# Side-chain replacements in a minibinder for TusB/DsrH

The target was the sulfur relay protein TusB/DsrH from Acinetobacter.

Target sequence: MSNSTLFLIQGDYSKAASLLTQLQQMATPQDQIVLMAESILLYAEPALESYTLYILKADTDVLPEVKSLPLNIIDYSEFSNLLLQHTRCISLK

Starting binder sequence: NNFYVDYSEEEIDRMLALVREVIDRKHPGFSESEKEDILETFRQLAKYVKDNPDPLHVVYLILSALGADAEDMLAILKIDAEQLEELENYD

Backbone model:
Amino acid sequence: MSNSTLFLIQGDYSKAASLLTQLQQMATPQDQIVLMAESILLYAEPALESYTLYILKADTDVLPEVKSLPLNIIDYSEFSNLLLQHTRCISLK
Amino acid sequence: NNFYVDYSEEEIDRMLALVREVIDRKHPGFSESEKEDILETFRQLAKYVKDNPDPLHVVYLILSALGADAEDMLAILKIDAEQLEELENYD
């Protein structure tokens, strides 16, 4: 079980600035992030450079190019394990 | 956590049918393989929910990731609005 927080970024891309601000206020360097749906467009944001990022394989249709990048692409089985391995999971929407 | 939830095999089958409806509505482009993987993941988690908030919270987060709204959550998880609010604020 990890002592880090797992953040789930689930907002519309139009909320990107607000979501990144909330994340920066709450997260510590050891925390990890799952980008979901339209939020996968944030994968290259400077604010996220220091974090481990995960993207759901099912969401890669939004931006197929991410499949060829050195990113952590996970299926739902891996996602469920990731959720169970963290002591705290927080959804930002 | 004050949840008391224990899903029978029959209840799990009904939950999976509702989850499939959400997937079809929110993700019409998912392949059948992707849908079956999600449903099997959900089935495994649901089997281990018995007065244990961690697997139930994970199920809630997966449904949220799929785009389920509050009405979907109440129906799928067979919980009331107070229980859903508690899941939304679970740490």

All structures and effects on binding described here were computed, and none was measured in a laboratory.

## The binder's second and third helices

In the first round, E34F severely undermined the predicted interaction relative to the starting binder, which served as the working design. Glu34, in the binder's second helix, had no consistent contact with the target. With phenylalanine there, the binder could not be placed reliably, so the contacts offered no explanation for the loss.

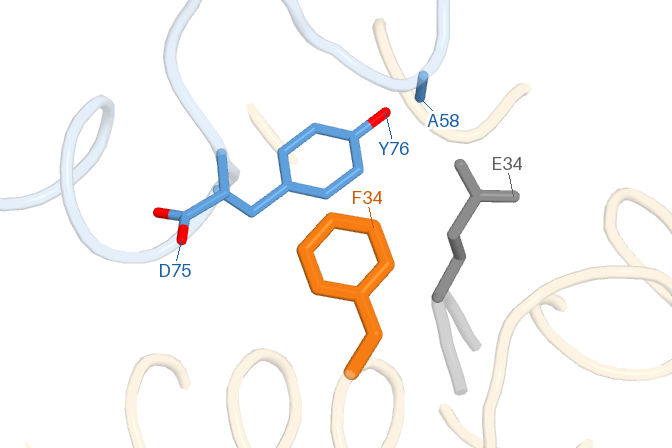
E34F, with the old side chain in gray, the new one in orange and target residues Ala58, Asp75 and Tyr76 in blue. Only one of the repeated predictions is pictured each time, with dashes for its possible hydrogen bonds; the description keeps to bonds found in a majority of the models.

Round two compared L61E with the working design, and the prediction was far worse. Leu61, in the binder's third helix, had rested against the target's Leu8 and Leu83, whereas the glutamate variant had no dependable binding position. Burying a charge among leucines is costly, and glutamate probably could not reproduce the original nonpolar fit.

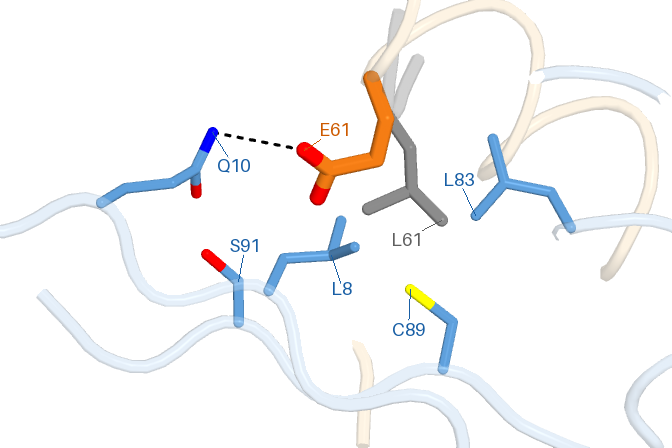
L61E beside target residues Leu8, Gln10, Leu83, Cys89 and Ser91.

The predicted affinity of the E34Y variant came out far behind that of the working design. Like phenylalanine, tyrosine left the binder's placement uncertain, despite its polar hydroxyl. The position may disfavor a bulky ring or benefit from a charge, but with no lasting target contact from the binder's Glu34, either reading was a guess.

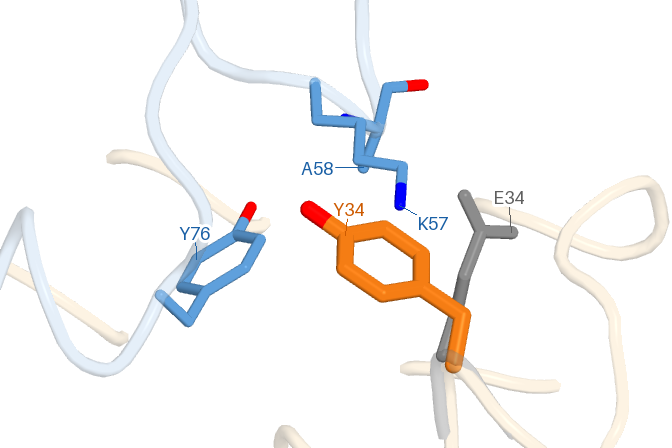
E34Y laid onto the earlier design's pose, with target residues Lys57, Ala58 and Tyr76.

Following Y60H, the complex showed impaired binding in the prediction. The binder's Tyr60, in the third helix, had only grazed the target's Lys93, and the histidine variant gave no trustworthy arrangement of the two proteins. Tyrosine's reach and hydroxyl may have suited the neighboring lysine, though so faint a contact was thin evidence.

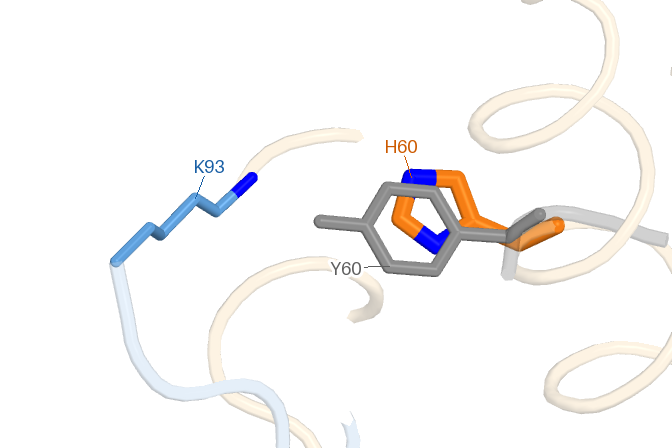
Y60H next to the target's Lys93.

The binder bearing V58L was predicted to stick far less well than the working design. Its third-helix Val58 had nestled against Ser80, Leu83 and Leu84 on a target helix, while leucine left the docking unresolved. Both side chains are hydrophobic, but leucine is longer and branches farther from the backbone, which suggested a problem of fit. The starting binder remained the working design.

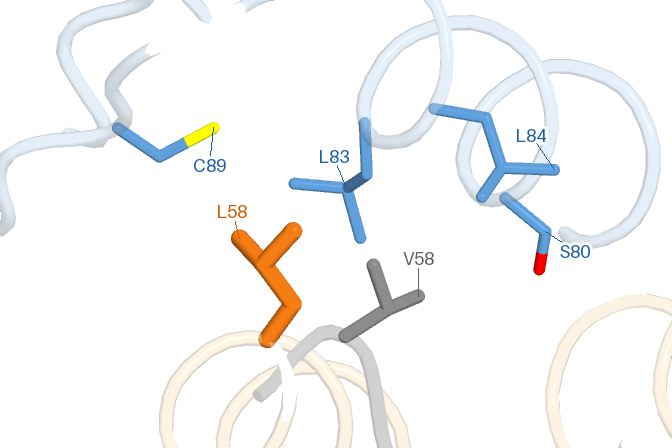
V58L among target residues Ser80, Leu83, Leu84 and Cys89.

## The connecting loop and the third helix

In round six, N52R greatly reinforced the predicted interaction. Asn52, in the loop between the binder's second and third helices, had no regular partner on the target. Arginine lay against the target's Leu84 and Thr87 and formed a hydrogen bond to the backbone of His86. Its hydrocarbon stem can cover nonpolar surface while its tip donates hydrogen bonds, a plausible match for this spot where a target helix gives way to a loop.

Contacts also appeared elsewhere: the binder's Thr41 and Leu45 met the target's Ser77 and Ser80, respectively, and the binder's Tyr60 hydrogen-bonded to the target's Lys93. The arginine may therefore have helped seat the whole binder. N52R entered the working design.

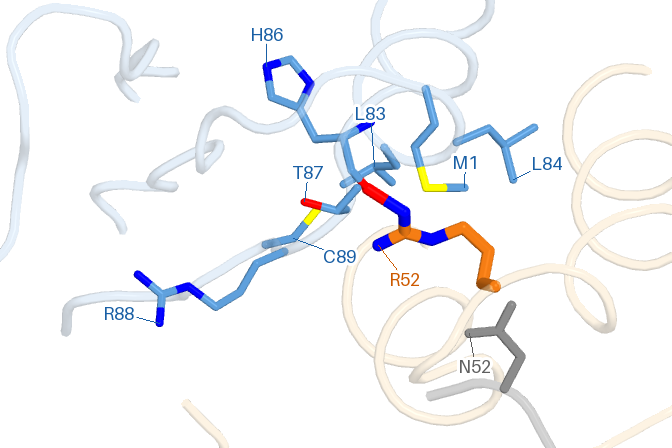
N52R with the old binder laid onto the new pose, near target residues including Leu84, His86 and Thr87.

For L61D against this new working design, the computed verdict was far worse. The binder's Leu61 had still touched the target's Leu8 and Leu83, but with aspartate no convincing complex emerged. As with glutamate, the likely trouble was a charged group where leucine had filled a hydrophobic site. Leucine stayed.

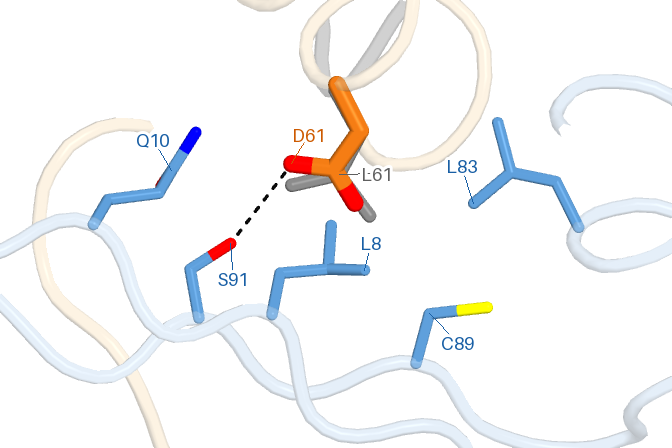
L61D with target residues Leu8, Gln10, Leu83, Cys89 and Ser91.

The I62V variant fell behind the working design in predicted affinity. Ile62, in the binder's third helix, had contacted the target's Phe79, Ser80 and Leu83. Of these, valine kept only Leu83, while adding contact and a backbone hydrogen bond with the target's Tyr76. The binder's Leu45 also reached the target's Leu84. These gains apparently did not make up for the surface the longer isoleucine had covered, and the replacement was dropped.

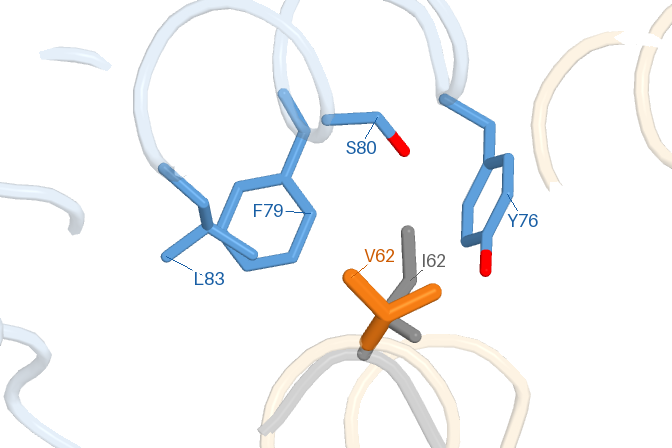
I62V facing target residues Tyr76, Phe79, Ser80 and Leu83.

## The binder's C-terminus

After D91Q, the modelled complex showed improved binding. Asp91, at the end of the binder chain, had merely brushed Ile90 on a target strand, whereas glutamine settled against it. A longer, uncharged side chain that is still slender probably made a better neighbor for isoleucine. D91Q was carried forward with N52R.

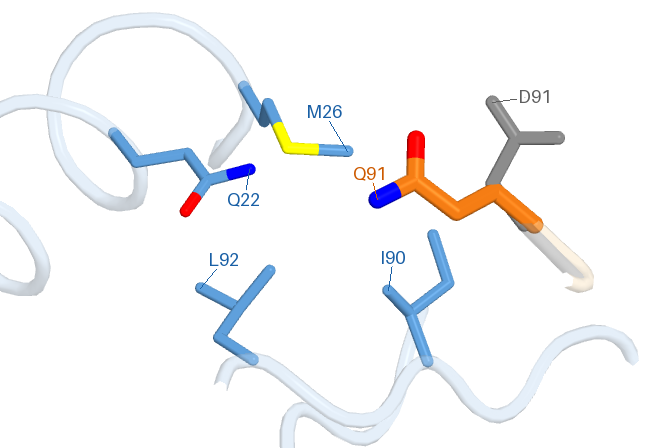
D91Q near target residues Gln22, Met26, Ile90 and Leu92.

## Along the target helix from Tyr76 to Leu84

The binder carrying I38V was expected to hold the target better than the working design. Both isoleucine and valine at this second-helix position leaned on the target's Tyr76. With valine, the binder's loop residue Phe30 also reached that tyrosine, although the binder's Ile62 lost touch with the target's Leu83. Trimming the side chain may have let the aromatic rings come together. The working design now held I38V/N52R/D91Q.

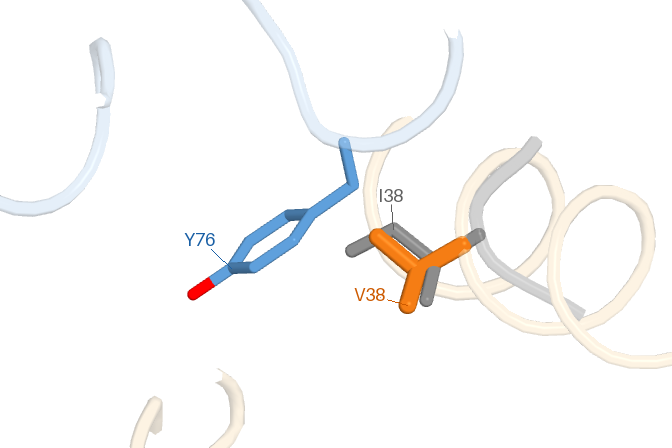
I38V beside the target's Tyr76.

With A65N, the computed interaction was badly undermined. Ala65, in the binder's third helix, had made a backbone hydrogen bond with the target's Tyr76 and sat against its Phe79. Asparagine kept Phe79 and reached the target's Met36, but the hydrogen bond disappeared, and the binder's Val58 parted from the target's Leu83. A larger, polar group in this hydrophobic spot probably nudged the helix out of place. Alanine was retained.

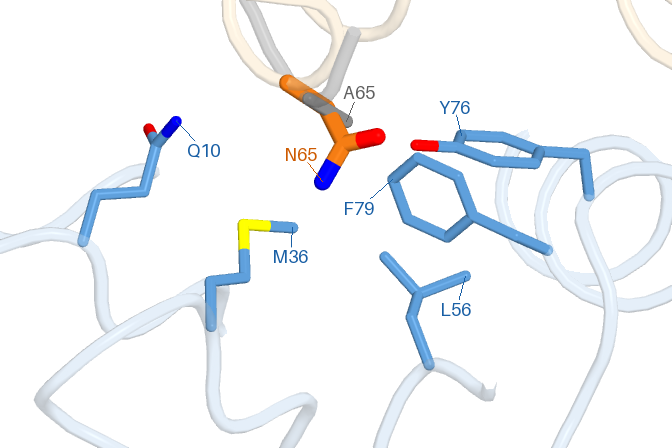
A65N among target residues Gln10, Met36, Leu56, Tyr76 and Phe79.

Round twelve set L45E against the working design, with a far worse predicted result. Leu45, in the binder's second helix, had spanned the target's Ser80 and Leu84. Glutamate stayed against the serine and hydrogen-bonded to it, but gave up the leucine.

Farther away, the binder's Ala65 picked up the target's Met36, while binder residues Phe30 and Val58 separated from target residues Tyr76 and Leu83, respectively. The binder's Arg52 also lost its hydrogen bond to the target's His86. The new polar bond seemed a poor trade for hydrophobic contact that supported the wider interface, and L45E was set aside.

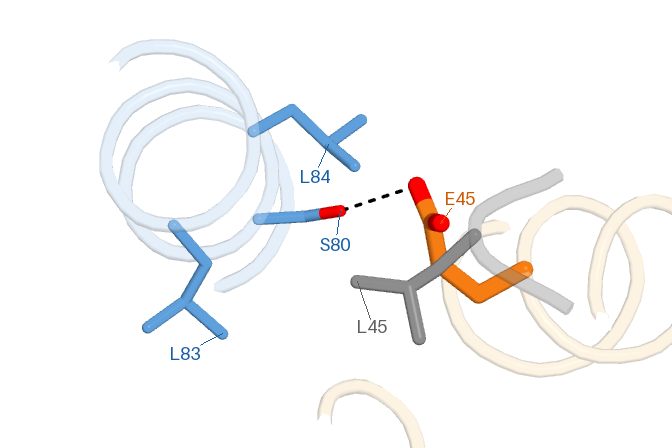
L45E opposite target residues Ser80, Leu83 and Leu84.

In computed affinity, the T41E variant trailed the working design by a wide margin. Thr41, in the binder's second helix, had touched the target's Ser77. Glutamate preserved that contact and added a hydrogen bond to the serine, and the binder's Ile62 regained the target's Leu83. These contacts did not explain the decline, though stripping water from a carboxylate may have cost more than the bond returned. Threonine stayed.

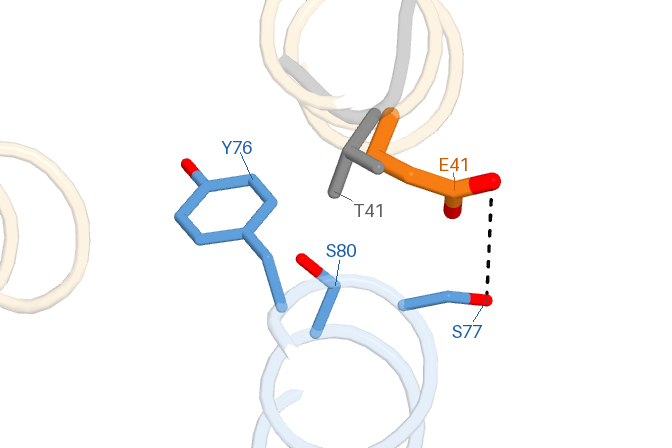
T41E with target residues Tyr76, Ser77 and Ser80.

## The target's strands and C-terminal end

Following L61M, predicted binding was sharply impaired. Methionine touched the same target residues as the binder's Leu61 had, namely Leu8, Leu83 and Cys89, so no lost partner accounted for the result. Together with the acidic replacements, it suggested that the site required leucine's branched shape as well as its nonpolar character. Leucine was kept again.

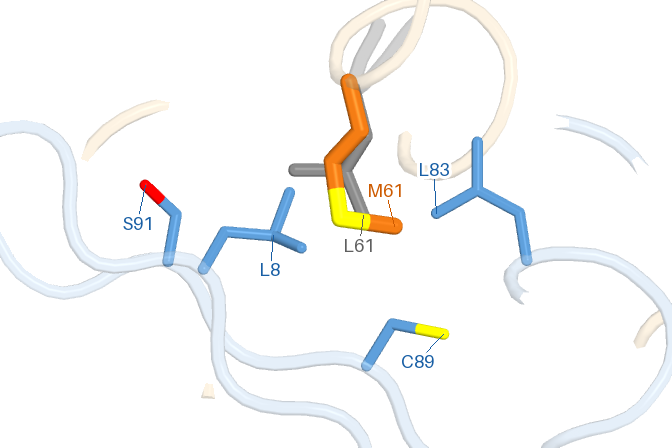
L61M amid target residues Leu8, Leu83, Cys89 and Ser91.

The binder bearing Q91Y was predicted to stick less well than the working design. Its Gln91 had lain against the target's Ile90, and tyrosine covered both that residue and the target's Met26. The binder's Ile62 also recovered contact with the target's Leu83. The broader contact left the setback unexplained, although a rigid ring may have been harder to accommodate than a slim amide. Glutamine remained.

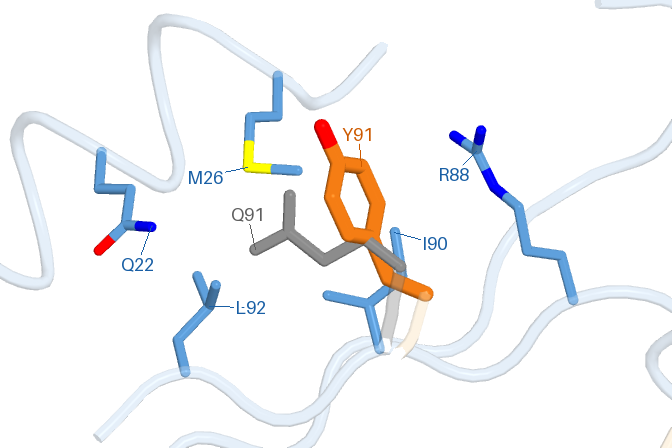
Q91Y near target residues Gln22, Met26, Arg88, Ile90 and Leu92.

Due to H57E, the modelled interaction was greatly weakened. His57, in the binder's third helix, had made only glancing contact with the target's Cys89, and glutamate found no stable partner. The binder's Leu61 also lost Cys89, and its Gln91 left the target's Ile90. Histidine may thus have helped position other residues along this strand, and it was retained.

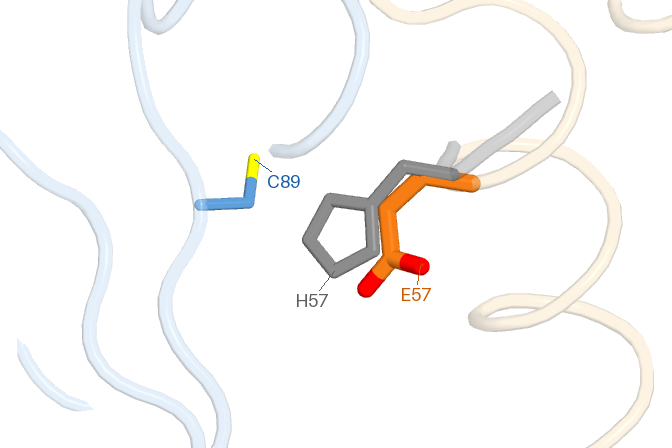
H57E next to the target's Cys89.

Compared with the working design, Y60R returned a far worse prediction. The binder's Tyr60 had hydrogen-bonded to the target's Lys93, whereas arginine put a positive charge close to that positive lysine. Binder residues Leu45 and Arg52 also lost contact with target residues Ser80 and Leu84, respectively. Since histidine had also fared poorly, tyrosine's well-placed hydroxyl probably mattered, with repulsion adding to the penalty here. Y60R was not kept.

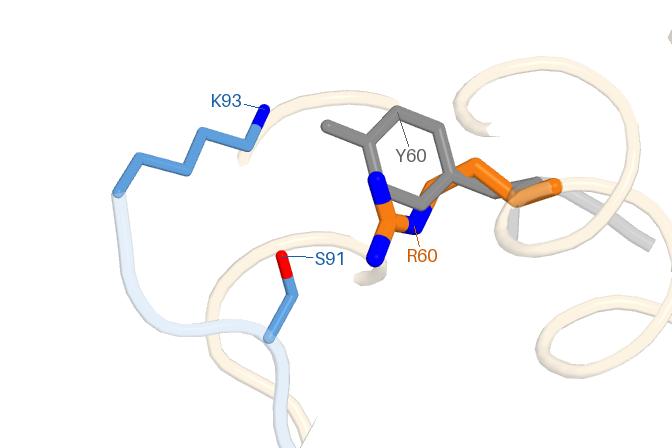
Y60R beside target residues Ser91 and Lys93.

## The interface as a whole

The best design overall carried I38V/N52R/D91Q. It ranked far above the starting binder in predicted binding, and its interface was modelled with confidence.

Final binder sequence: NNFYVDYSEEEIDRMLALVREVIDRKHPGFSESEKEDVLETFRQLAKYVKDRPDPLHVVYLILSALGADAEDMLAILKIDAEQLEELENYQ

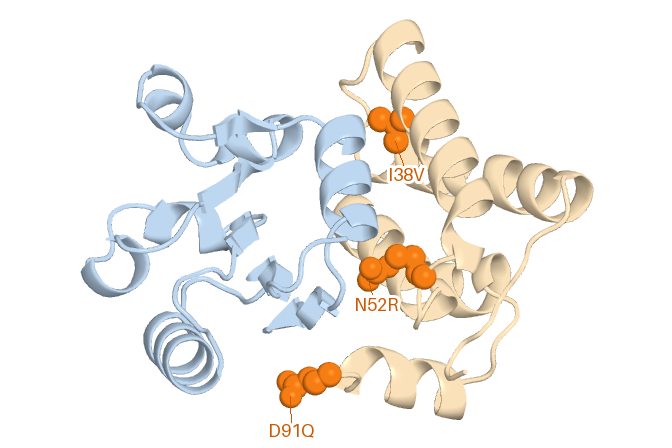
The whole final complex, with the target in pale blue, the binder in pale orange and the side chains that differ from the start as orange spheres.

The predictions favored closely fitted nonpolar side chains along the target helix from Tyr76 to Leu84 and on the neighboring strands. In the binder's third helix, that meant leucine at 61 against the target's Leu8, Leu83 and Cys89, valine at 58 against Leu83, and isoleucine at 62 and a small alanine at 65 against Phe79. In the second helix, it meant leucine at 45 across the target's Ser80 and Leu84, and a compact valine at 38, which shared the target's Tyr76 with the binder's Phe30 and Leu66.

Around that core, the predictions favored polar residues with suitable reach. The binder's Arg52 bonded to the target backbone at His86, and binder residues Tyr60, Thr41 and Gln91 met target residues Lys93, Ser77 and Ile90, respectively. The binder's Ser64 also hydrogen-bonded to the target's Gln10, though it was never varied.

The choices to avoid in the binder, by these predictions, were acidic side chains at 41, 45, 57 and 61, arginine or histidine at 60, aromatic rings at 34, tyrosine at 91 and added bulk at 58 or 65. Even methionine at 61 or valine at 62 was disfavored. Size, shape and charge suited to each site appeared to matter more than an extra contact or hydrogen bond.